The starting design was a 123-residue nanobody modelled against a largely helical surface of trigger factor from a bioreactor metagenome.

Target sequence, possibly a single domain: MVVEAVADAEKMEAADEDVETELKAMADQYKMEVDKLKEALRPENYAMVAQDIKMRKAVDFMFENAIVE

Starting binder sequence: QVQLQESGGGLVQAGDSLRLSCAASGRGFSTYTMGWFRQAPGKEREFVAASHLFTVYADSVKGRFTISRNNAKNTVYLQMNSLKPEDTAVYYCVAMEPVYAAYRPPRGYDDYWGQGTQVTVSS

In silico complex, binder last:
């Protein structure tokens, strides 16, 4: 995918702080404590959240640089 | 706008299984976080399960309840096994807009709720 290729080429990554922010937002939506949500996370789930953030950063980069048609 | 309709509730005995369904109408079903909440008499509404990037369950239902979704049918399900009297509640289907705080600041989000379906588990 073009988005994924841009993310890889630009070495875009999700910091642990980015993932923490998203998990807090999810916890708020679910009306639960973020620590309880974190207990439910497996490494593959963490990776899915991180990958989603990475893709979102790539989309933002492409939009700012007029790469998206 | 999403409209949600739950079905599958009823009266069962402890130990029985029951499957709830939630049919959604509206655009963008696959982009929502779909979840289930429940409210027992005299108690606050509580989280049961949610599914989007991964599934999350309340501790009280882990191992007994399974959330699933069929995006082609705009439907989310809650399979409830080994039911206990404590599971007695009105069960609500909820469609929640994902929050992408790391991408951009959250804007006002609307959750969409069904009317609820009663599940009663007798001892």

All structures and binding effects described here were computed, and none was measured. Residues are numbered sequentially along each chain, not by an antibody scheme.

Binder residues T33, F37, F47, A50, V56 and M96 gathered around target Y30. In CDR2, L53 and F54 lay against a mostly nonpolar patch, and D59 formed a salt bridge with target K36. CDR3 reached target residues from D18 to Y30 and from I53 to D60.

With the CDR3 mutation E97L, predicted binding to the target got worse. Binder E97 had made a backbone hydrogen bond to target Q29. Leucine retains the same backbone groups and the mutant could not be placed reliably, so the contacts left the loss unexplained.

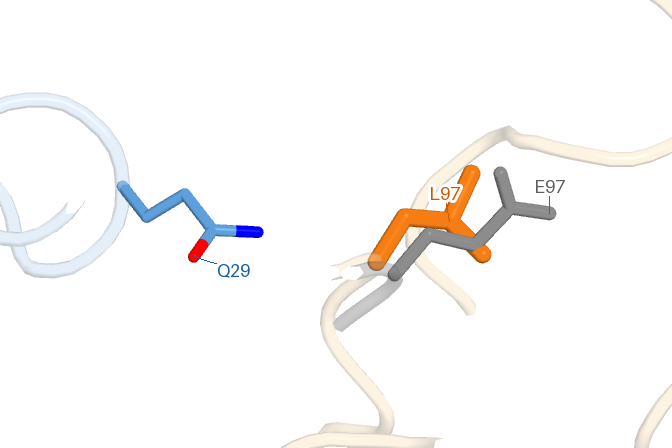
E97L laid onto the earlier pose near target Q29, with the old side chain gray, the new one orange and the target blue. Only one of the repeated predictions is pictured each time, with dashes for its possible hydrogen bonds; the text goes by what most predictions agree on, which may be fewer bonds.

In CDR2, L53F reduced predicted binding. The leucine had rested against target V49 and D52. No dependable pose emerged for the mutant, but the larger, rigid ring may have fitted this site poorly.

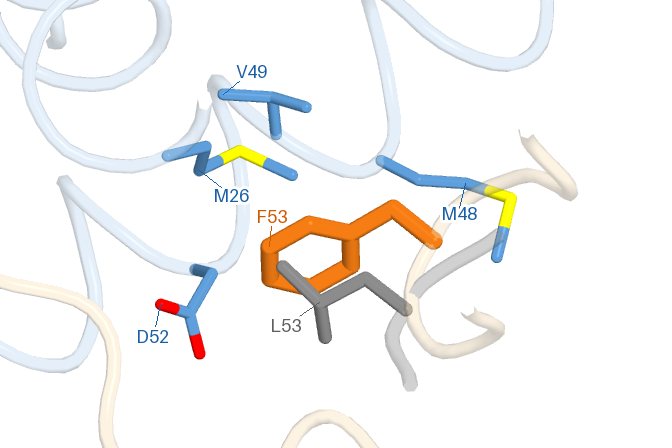
L53F with target M26, M48, V49 and D52.

Y103L in CDR3 was expected to raise affinity for the target. The tyrosine had contacted target D60, whereas leucine lay against I53, R56 and K57. Binder Y100 also gained packing and a hydrogen bond with target D52, and binder A102 reached target T21, suggesting that the smaller side chain let the loop settle closer. Y103L was carried forward.

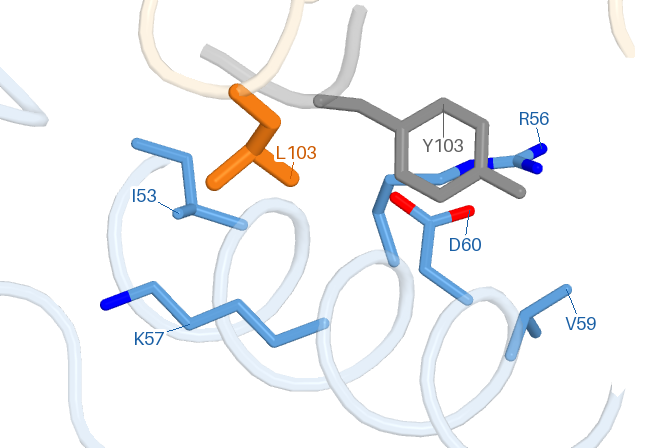
Y103L with target I53, R56, K57 and D60.

A102G, applied to this new background, yielded a looser predicted binder. This CDR3 alanine had touched target D18 and T21 and made a backbone hydrogen bond to E22. The mutant's placement was uncertain, but losing the methyl group probably cost packing and made the loop more flexible.

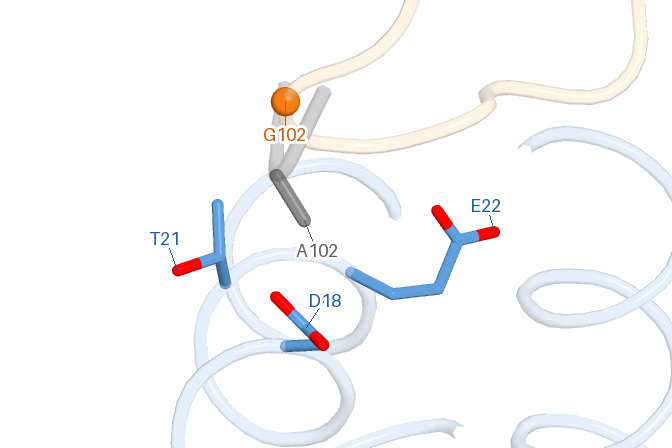
A102G with target D18, T21 and E22.

The CDR2 mutant F54L fell far below the best design so far in predicted binding. The phenylalanine had nestled among target M26, L37, L41, N45 and V49. Leucine gave no reliable pose despite being hydrophobic, which suggested that this patch needed the size or flat shape of the ring.

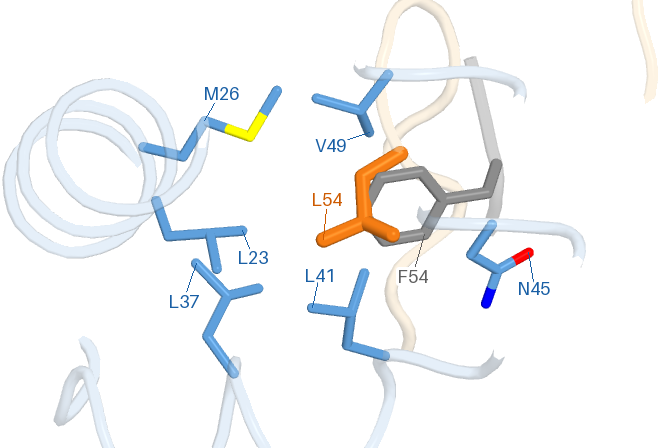
F54L with target M26, L37, L41, N45 and V49.

For E97Q in CDR3, modelled binding weakened. Glutamine could in principle have kept the backbone hydrogen bond to target Q29, but the complex was poorly defined. Since both leucine and glutamine removed a negative charge, that charge may have mattered in a way the contacts did not show.

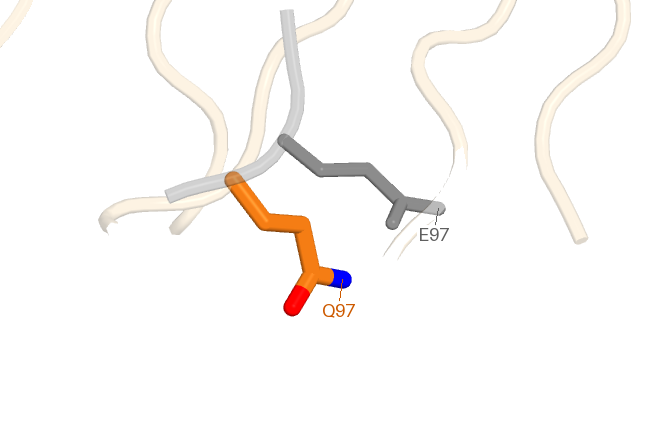
E97Q, with no target residue close enough to be drawn.

In the binder's CDR2, F54K sharply reduced predicted binding. The mutation replaced the ring that had contacted target M26, L37, L41 and V49 with a flexible, charged chain, and no trustworthy pose resulted. As with leucine, lost aromatic packing was a likely cause, perhaps compounded by the cost of burying a charge.

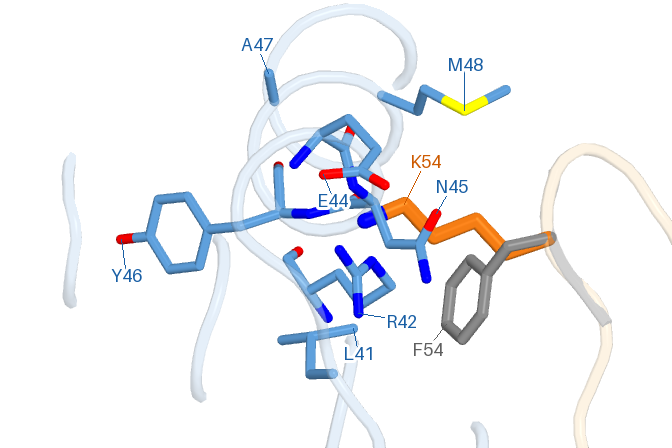
F54K laid onto the earlier pose, near target L41, R42, E44, N45 and M48.

M96R in CDR3 was expected to lower affinity greatly. The methionine had lain against target Q29 and Y30, within the cluster enclosing that tyrosine. The mutant could not be positioned with confidence, but a bulky, charged group was plausibly a poor match for this largely nonpolar setting.

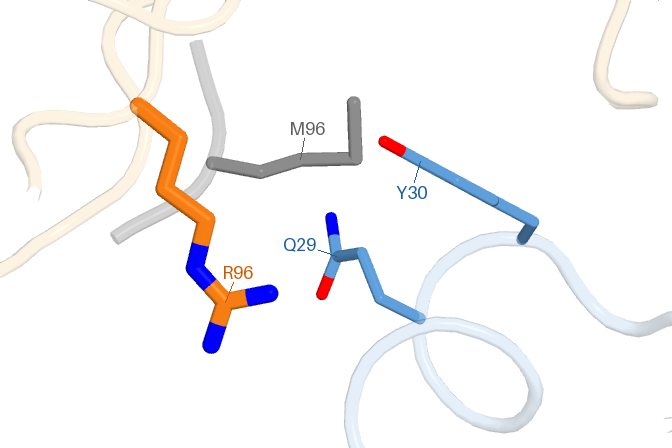
M96R with target Q29 and Y30.

L103M in CDR3 gave a binder computed to hold the target more loosely. Methionine still touched target R56 and K57 but lost I53. The backbone hydrogen bond from binder A102 to target E22 also disappeared, as did a potentially repulsive approach of binder R104 to target R56. Leucine's compact, branched shape apparently suited the site better than methionine or tyrosine.

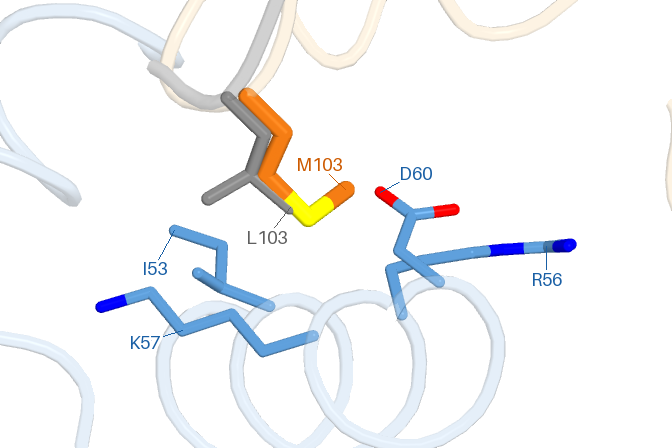
L103M with target I53, R56, K57 and D60.

The CDR3 mutant M96Q was predicted to underperform the best design so far by a wide margin. Methionine had packed against target Q29 and Y30, whereas glutamine gave no dependable pose. Because glutamine is neutral and similar in length, lost hydrophobicity seemed the simplest explanation for both this result and M96R.

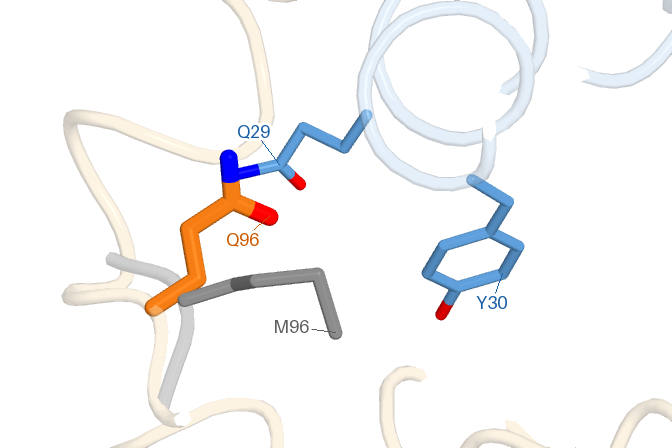
M96Q laid onto the earlier pose, with target Q29 and Y30.

When it came to L53N in CDR2, predicted binding declined. The leucine had contacted target V49 and D52, and the mutant's position was unresolved. In this background, a shorter, polar side chain may have given up packing without compensation.

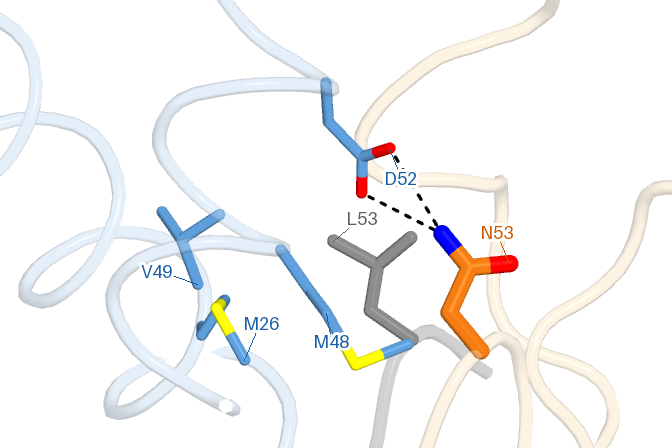
L53N with target M26, M48, V49 and D52.

In CDR3, V99T did not appreciably alter predicted binding. Valine had touched target Q29, and threonine kept that contact while adding packing with A25 and a hydrogen bond to E22. The cost of stripping water from the hydroxyl may have offset these gains. The mutation was not kept.

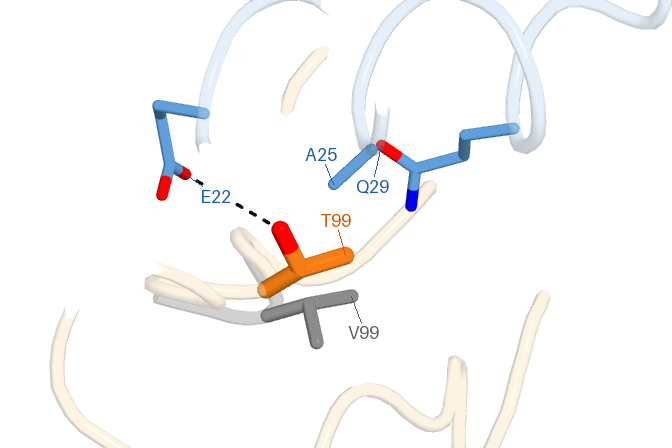
V99T with target E22, A25 and Q29.

V99P at the same position was expected to increase affinity. Proline extended the contact from target Q29 to E22, A25 and M26 along one helix face. Elsewhere, binder F54 gained target A40, and binder D59 packed against target K36 but approached the like-charged E39. Broader packing and a stiffer loop probably outweighed this and the loss of binder A102's backbone hydrogen bond to target E22. V99P was carried forward alongside Y103L.

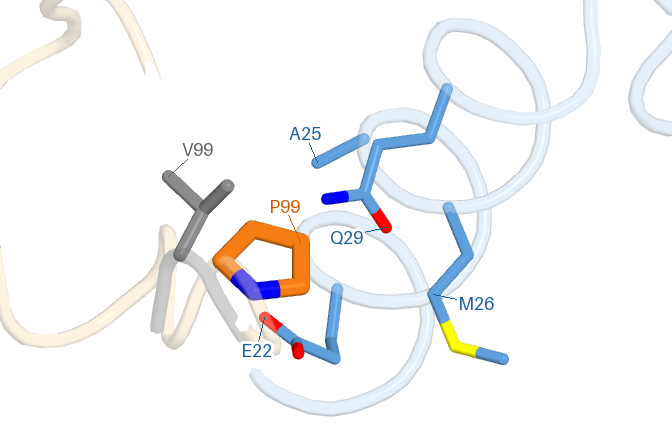
V99P with target E22, A25, M26 and Q29.

H52R, applied to CDR2 of this double mutant, yielded a tighter predicted binder. The histidine had only grazed target D52, whereas arginine formed a salt bridge with it. Greater reach and a positive charge likely explained the gain, and H52R joined the retained mutations.

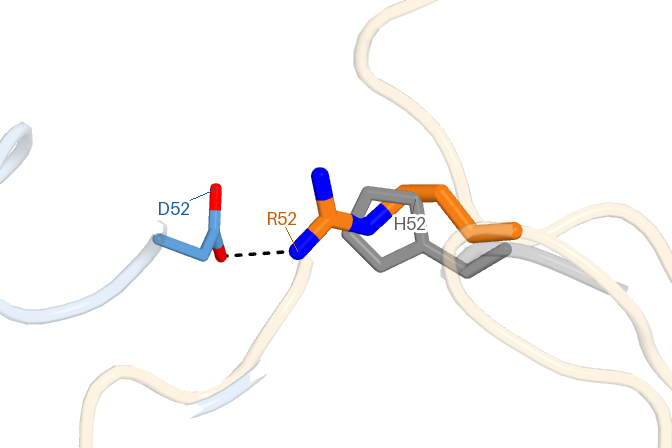
Binder H52R with target D52.

The CDR3 mutant A102N trailed the best design so far in computed binding. Asparagine kept the contacts with target D18 and T21 and added a hydrogen bond to the D18 backbone. Binder V56 gained target L37 and binder R104 moved clear of target R56, but binder A101 lost target T21. These mostly favorable changes did not explain the decline, although the larger side chain may have displaced the loop.

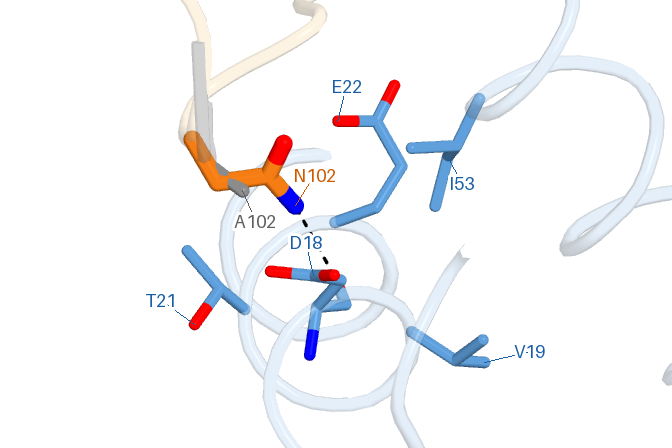
A102N with target D18, T21, E22 and I53.

With L53N in a background that now included V99P and H52R, predicted binding stayed about where it was. Asparagine gave up target V49 and D52 but remained against M48 and hydrogen-bonded to its backbone. Binder R52 gained a salt bridge with target E22, while binder F54 and V56 rearranged their packing. The new polar contacts may have offset a mutation that had earlier been unfavorable. It was not kept.

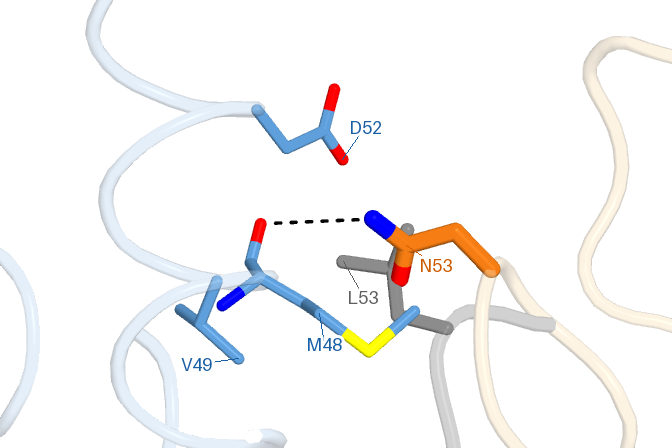
L53N with target M48, V49 and D52.

The best design overall combined H52R, V99P and Y103L. Its predicted binding was far better than that of the starting design, and its interface was modelled with moderate confidence.

Final binder sequence: QVQLQESGGGLVQAGDSLRLSCAASGRGFSTYTMGWFRQAPGKEREFVAASRLFTVYADSVKGRFTISRNNAKNTVYLQMNSLKPEDTAVYYCVAMEPPYAALRPPRGYDDYWGQGTQVTVSS

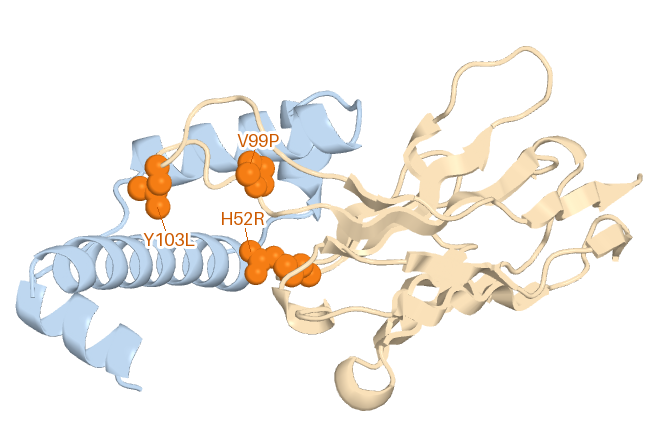
The final complex, with the target pale blue, the binder pale orange and the side chains from H52R, V99P and Y103L as orange spheres.

Overall, the predictions favored a binder with two hydrophobic anchors: the aromatic F54 in the patch around target M26, L37, L41 and V49, and M96 in the cluster around target Y30. They also favored arginine at binder position 52 to pair with target D52, proline at 99 against the target's E22–Q29 helix face, and leucine at 103 beside target R56 and K57. Glutamate at binder position 97 and a small alanine at 102 fared better than their replacements, while leucine at 53 was matched by asparagine only in the later background. The changes most to avoid were a smaller or charged residue at binder position 54 and a polar or charged one at 96. Aromatic rings at 53 and 103 were also disfavored, and an added hydrogen bond alone did not ensure tighter predicted binding.